# Shaping a minibinder against a capsid protein

The binder covers a patch of a capsid protein made of beta strands and a short loop. Serine, glutamine and threonine offer hydrogen bonds there, while valines, an alanine and a tyrosine offer surfaces for packing.

Target sequence: MAEFITSSDVPKLVQNQFQQSATGTGYTVLPNGICLEWGSVSVSSGSQQVAVTLPKTLARVYNAVVCVQHPVNEGAYVAYVRAISTSTLTLYKYGSAANTLRWFVVGSVS

Starting minibinder, 91 residues: GKRLKENAFKPVDEDNFIIQDGDVRIVIDNKKKTITVDAPKGIEVEIEAENAKDADDKNPSKLRITIKKADGETHTHVVEFPGKIEIESDQ

Backbone model:
Amino acid sequence: MAEFITSSDVPKLVQNQFQQSATGTGYTVLPNGICLEWGSVSVSSGSQQVAVTLPKTLARVYNAVVCVQHPVNEGAYVAYVRAISTSTLTLYKYGSAANTLRWFVVGSVS
Amino acid sequence: GKRLKENAFKPVDEDNFIIQDGDVRIVIDNKKKTITVDAPKGIEVEIEAENAKDADDKNPSKLRITIKKADGETHTHVVEFPGKIEIESDQ
């Protein structure tokens, strides 16, 4: 018996090609090997360095961004991408308040 | 949690160093000279000091943190200190 693929099946078949962990801190790998990774980390008061382990280890890193989630008036609160490797994103938070840092990384798994 | 003696953290005085590895969070508090580990059940975290002779900025002592995930995967993190590290456990 031949198996038929209908037009309603195409989105499901495409989705099944993706390796992913689609959670609050997670990743998705596109069929071409591009990997998107995201997450957040709570950082206590004071200026601090934070080493975040990427949920998916990359073969190549293309870019990374971070911002401070700041629920009140703007101040002297900044976050830096201090370093990025295939397995680790190193962030730095400057400022006295406790903050959440939200980060995003693009790379490839091959 | 485990506590480092004061001389192990000079001269870093106001910054904490946080390692976030999935659900494992490790905070090295440079003021209190403590290491706090928050990890889910089934995850082992080992912390070992590798002291350099006459440790300084060029030849630092190292704190080696090994996380054994529930699936058997091992993640290792190394934090460098310019002085001696002494670890006191509560055991």

All structures and binding effects here are computed, and none has been tested experimentally. Each mutant is made from the current lead, the best design so far, and substitutions always refer to the binder.

## E14I + F17D

Problem: The starting design has no reliable modelled placement, so loop residue E14 and strand 2 residue F17 have no assignable contacts. With E14I + F17D, does the binder hold on differently?

Solution: Yes, it is predicted to hold far better, and it becomes the current lead. I14 rests against target Q49, and D17 hydrogen-bonds to the same glutamine. This pairing may help seat the binder, though neither substitution earns the credit alone.

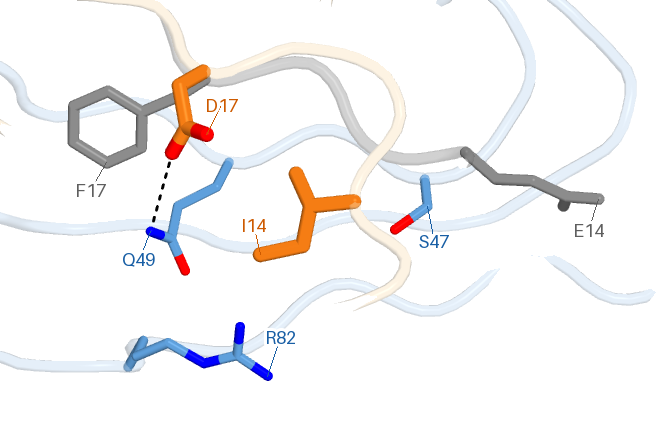
E14I + F17D near target S47, Q49 and R82 (blue), with old side chains (gray) overlaid on the pose of the new (orange). Only one of the repeated predictions is pictured each time, with dashes for its possible hydrogen bonds; a bond that most other predictions lack is treated as absent in the text.

## D21Y

Problem: D21, on strand 2, touches and hydrogen-bonds to target T53. What verdict would you give D21Y?

Solution: Unfavourable; predicted binding goes down. Y21 still touches T53 but loses the bond, although binder H75 gains one there. A compact carboxylate probably suits this threonine better than a bulky ring.

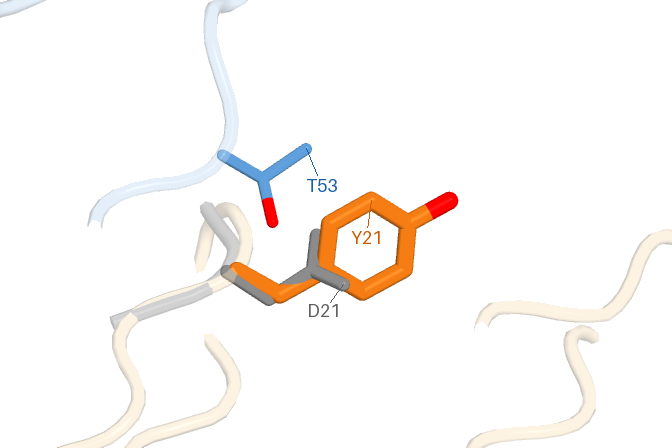
D21Y beside target T53.

## E6F

Problem: E6, on strand 1, makes no lasting target contact. Is E6F a keep, a cut, or indifferent?

Solution: Keep; predicted binding improves, and E6F joins the current lead. F6 also stays off the target, but binder D15 gains a backbone hydrogen bond to target S47. The effect is presumably indirect.

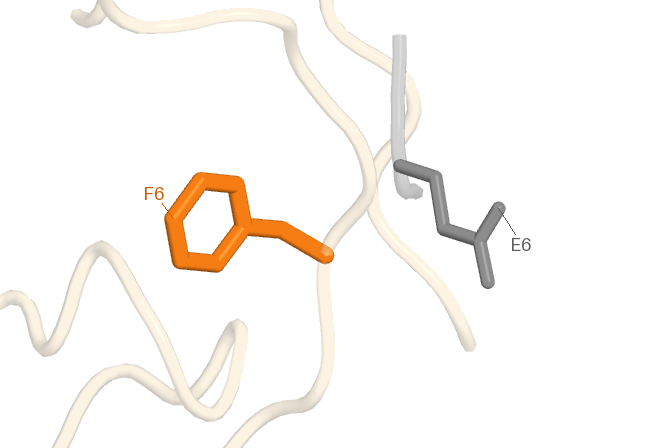
E6F, with the old binder overlaid on the new pose and no target residue nearby.

## K2R

Problem: K2, also on strand 1, has no stable partner on the target. Does K2R change the binder's hold?

Solution: Not really; the predicted hold is about the same, and the current lead stays. Arginine preserves the positive charge and likewise finds no partner.

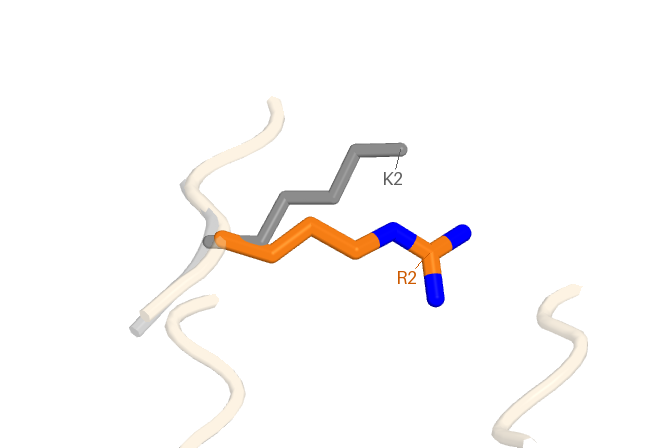
K2R, with no target residue close enough to draw.

## R25S

Problem: R25, on strand 3, hydrogen-bonds to the backbone of target S42. What is your verdict on R25S?

Solution: Unfavourable; modelled binding falls. S25 makes no consistent contact, probably because it is too short to span the gap that arginine bridges.

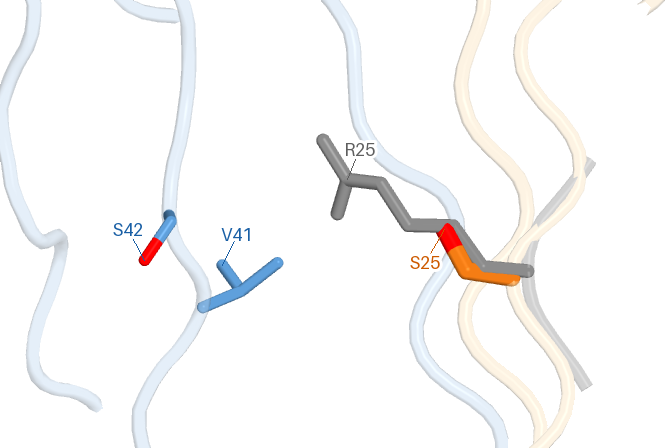
R25S near target V41 and S42.

## K2R + D71N

Problem: Neither K2 on strand 1 nor D71 in a loop steadily touches the target. Your call on K2R + D71N: keep, cut, or indifferent?

Solution: Indifferent; predicted binding is about flat, and neither substitution is carried forward. Both new residues remain outside the interface, which may explain why removing a negative charge matters little.

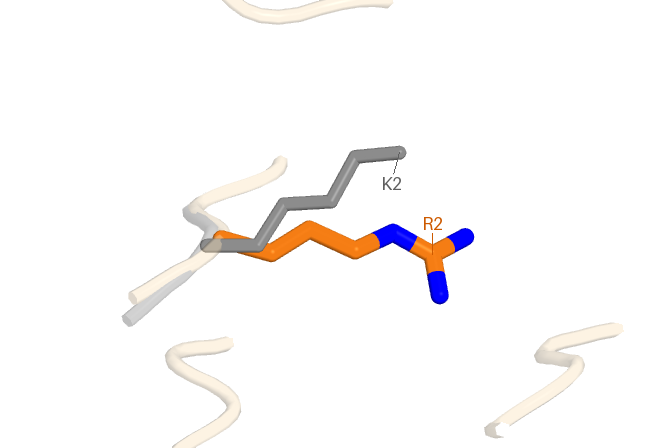
The K2R substitution of this mutant, with no target residue nearby.

## D15N + R25L

Problem: Loop residue D15 hydrogen-bonds to target S47 through its backbone and side chain, while R25 reaches the backbone of target S42. Does D15N + R25L alter the hold?

Solution: Yes, the binder is predicted to lose some hold. N15 retains only the backbone bonds, and L25 has no regular contact, although binder Q20 gains a bond to the backbone of target S40. Leucine's side chain cannot donate a hydrogen bond, but either substitution could be responsible.

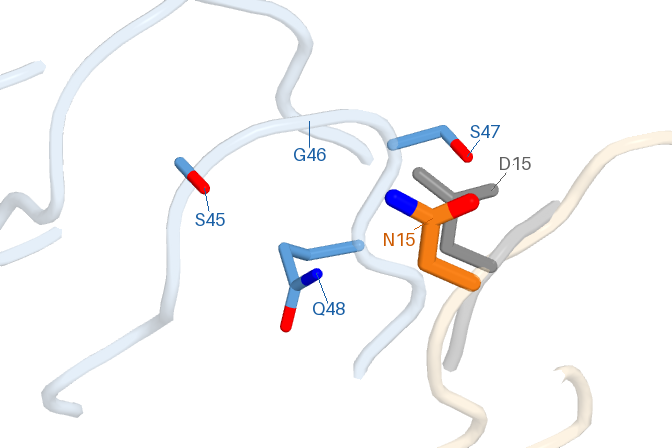
D15N beside target S45, G46, S47 and Q48.

## N16V + D17E

Problem: On strand 2, N16 pairs its backbone with target S47 and Q49, and both touches and hydrogen-bonds to target Q48. D17 bonds to Q49. How would you judge N16V + D17E?

Solution: Strongly unfavourable; predicted binding drops sharply, and the mutant has no reliable placement. Valine removes a polar amide and glutamate lengthens the acidic side chain. Either might upset the strand pairing, but there are no dependable contacts to inspect.

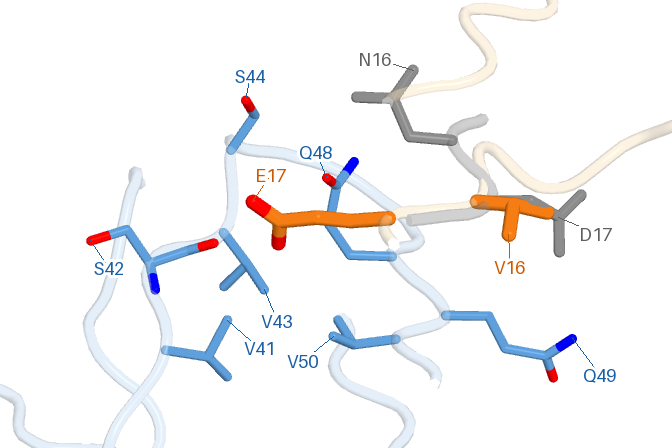
N16V + D17E overlaid on the earlier pose, near target V43, S44, Q48 and Q49.

## R25N + H77L

Problem: R25 bonds to the backbone of target S42, and H77, on strand 7, grazes target T53. Would you keep R25N + H77L, cut it, or be indifferent?

Solution: Cut; computed binding worsens. N25 loses the contact, and L77 only brushes target A51, T53 and T88. Binder D21 loses its bond to T53, while binder D13 gains a backbone bond to target Y92. Lost reach at position 25 is again plausible, though not isolated here.

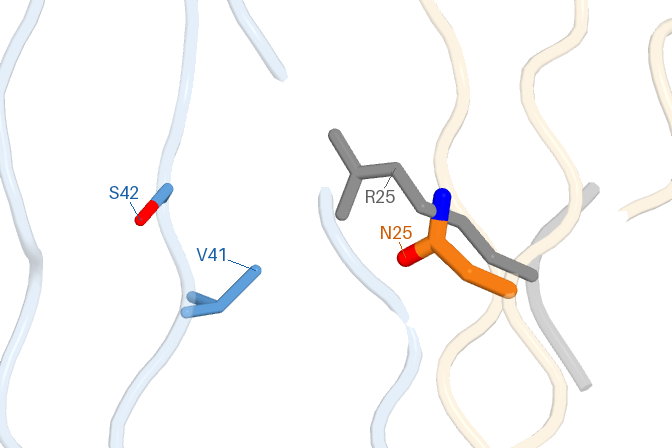
R25N near target V41 and S42.

## A8L + F81Y

Problem: A8 on strand 1 and F81 on strand 7 have no persistent target contacts. What verdict does A8L + F81Y deserve?

Solution: Favourable; predicted binding rises, and both substitutions enter the current lead. Neither new residue engages the target, yet binder I14 now meets target Y92 and binder I18 meets target V43. A subtle adjustment of the fold could explain this, with either substitution contributing.

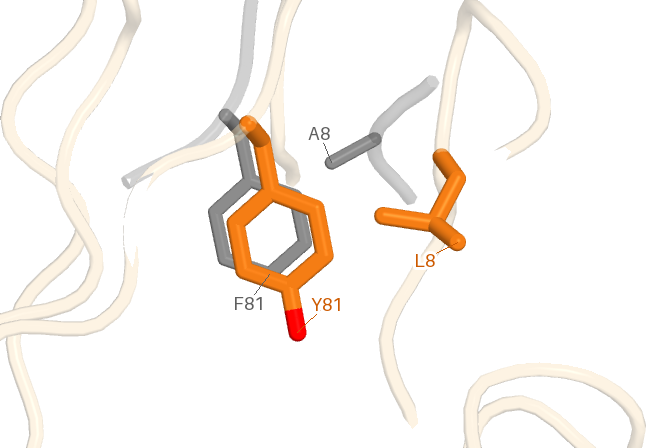
A8L + F81Y, with no target residue in drawing range.

## I14Y + D15N

Problem: In the binder's loop, I14 lies against target Q49 and Y92, while D15 touches and hydrogen-bonds to target S47. With I14Y + D15N, is the hold any different?

Solution: Yes, the predicted hold is far weaker. Y14 keeps the same partners, and N15 keeps its bonds while its packing shifts to target G46. Binder D13 loses its backbone bond to S47. These modest changes do not readily explain so large a drop.

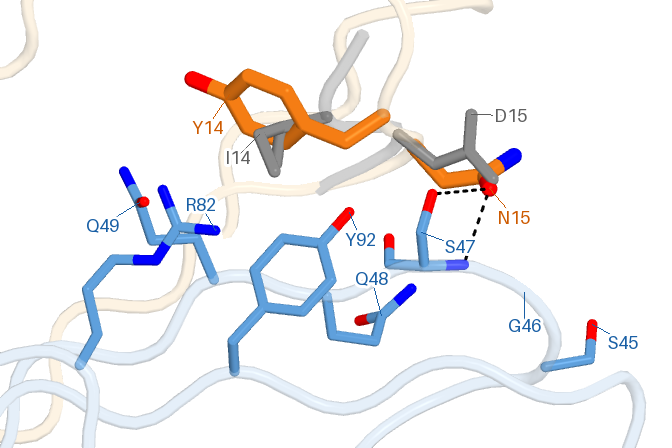
I14Y + D15N near target G46, S47, Q49 and Y92.

## D15L + N16Y

Problem: D15 hydrogen-bonds to target S47 and N16 to target Q48, and both pair with the target's backbone. Make a call on D15L + N16Y: keep, cut, or indifferent?

Solution: Cut; modelled binding is far worse. The backbone pairing survives and Y16 still touches Q48, but the other hydrogen bonds at both positions vanish. New packing of binder I14 and I18 against Q48, and a bond from binder H77 to target T53, apparently cannot replace that polar network.

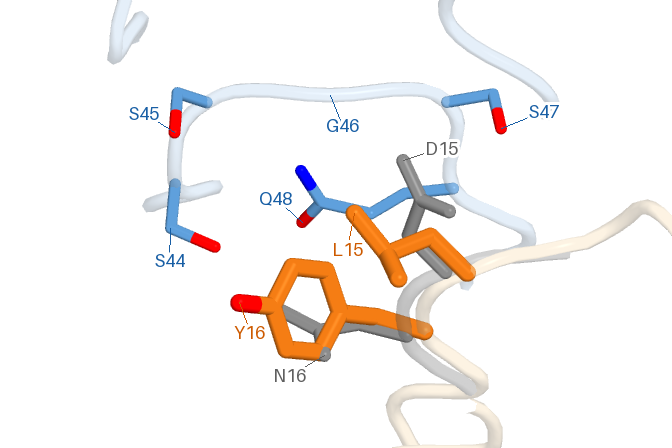
D15L + N16Y beside target S44 through Q48.

## D17F

Problem: D17 hydrogen-bonds to target Q49. What verdict would you give D17F, which restores the starting residue?

Solution: Neutral; predicted binding is about level, and D17 stays. F17 leans on Q49, while binder I14 loses that contact and binder D15 loses a bond to target S47. The new packing may offset these losses. This hints that E14I mattered more in the first mutant, although the background has since changed.

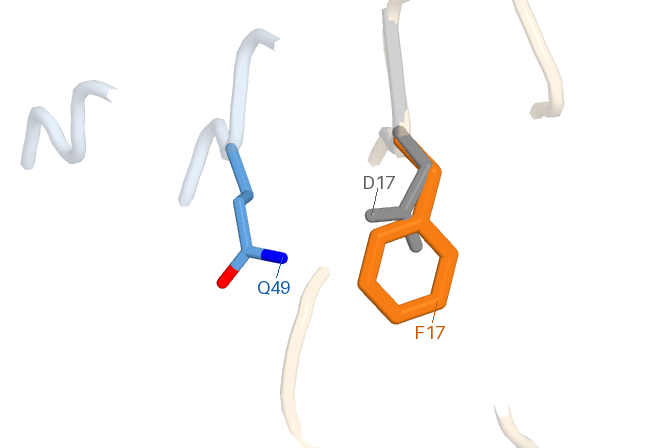
D17F beside target Q49.

## I14Y

Problem: I14 sits against target Q49 and Y92. Is I14Y alone a keep, a cut, or indifferent?

Solution: Cut; predicted binding worsens. Y14 touches Q49 but not Y92. Since I14Y + D15N kept that contact and still fared badly, a poorer overall fit of the ring seems likely. That mutant's larger drop suggests D15N carries its own cost.

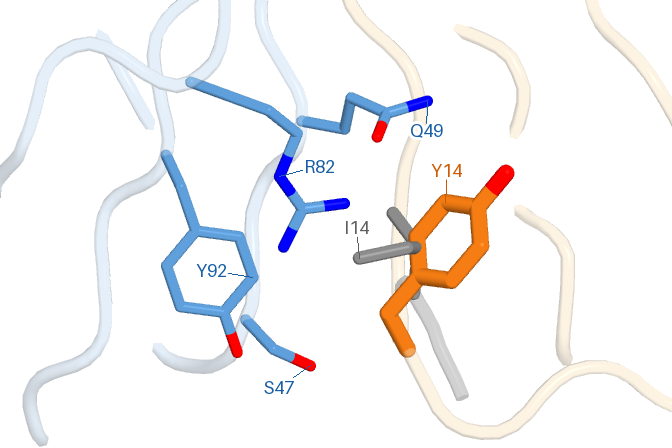
I14Y among target S47, Q49, R82 and Y92.

## D13Q + I14K

Problem: Loop residue D13 makes a backbone hydrogen bond to target S47, and I14 contacts target Q49 and Y92. Does D13Q + I14K change the grip?

Solution: Yes, the predicted grip is much weaker. Q13 has no lasting contact, and K14 only skims S47 and Q49. Binder D15 loses much of its S47 network, although binder N16 gains a bond to target S44. A charged lysine may suit this packing site poorly, but D13Q could contribute too.

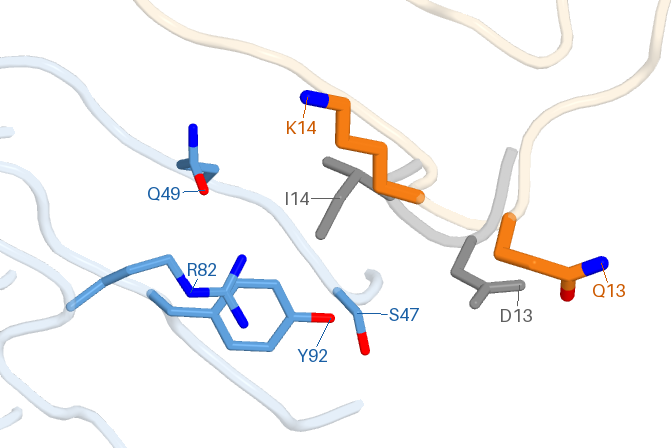
D13Q + I14K near target S47, Q49, R82 and Y92.

## D17S + D21V

Problem: Along strand 2, D17 bonds to target Q49, and D21 touches and bonds to target T53. How would you judge D17S + D21V?

Solution: Unfavourable; computed binding declines. S17 hardly reaches Q49, and V21 touches T53 without bonding, while binder H77 gains a bond there. Losing the D21 carboxylate plausibly hurts, as with D21Y, though D17S may share the cost.

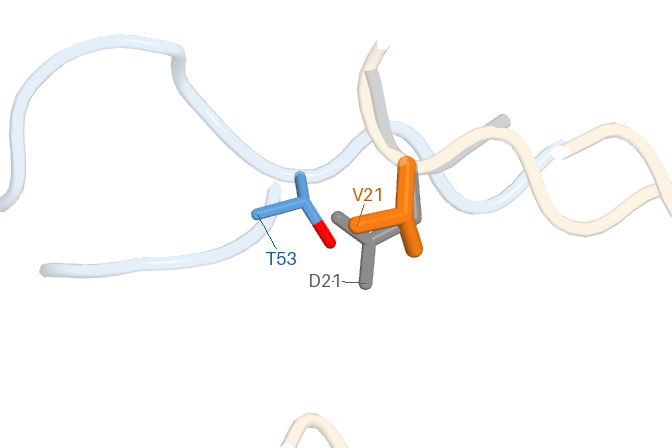
D21V beside target T53.

## What this target wants

The best design overall carries E6F + A8L + E14I + F17D + F81Y. It is predicted to bind far better than the start, with a confidently modelled interface.

Final sequence: GKRLKFNLFKPVDIDNDIIQDGDVRIVIDNKKKTITVDAPKGIEVEIEAENAKDADDKNPSKLRITIKKADGETHTHVVEYPGKIEIESDQ

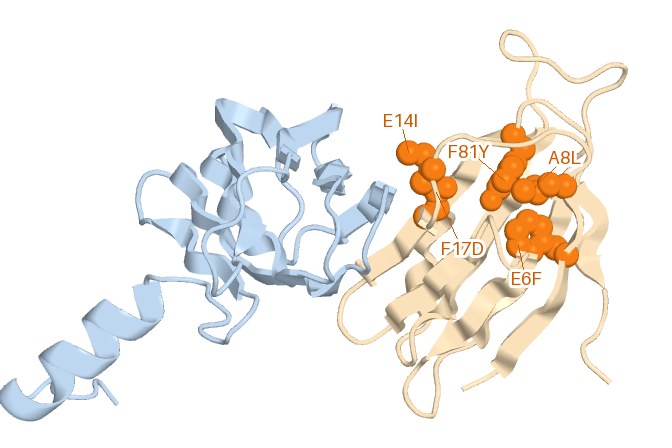
The final complex, with the target pale blue, the binder pale orange and side chains that differ from the start as orange spheres.

The predictions favour a binder strand that pairs backbone to backbone with the target: binder D15, N16, I18 and Q20 run along target S47, Q49, A51 and T53. I18 also covers target V43 and V50, and Q20 meets target V41.

Around that strand, they favour a branched hydrophobic I14 against target Q49 and Y92, and compact polar D15 and N16 for target S47 and Q48, supported by the backbone of binder D13. They also favour an acceptor at binder D21 for target T53, and a long donor at binder R25 for the backbone of target S42. Binder position 17 accepts either aspartate or phenylalanine.

The predictions argue against tyrosine at binder position 14, against giving up the hydrogen bonds at 21 and 25, and, on evidence from paired substitutions only, against lysine at 14 or replacing D15 and N16. Positions outside the interface also deserve attention, since some substitutions there improve predicted binding.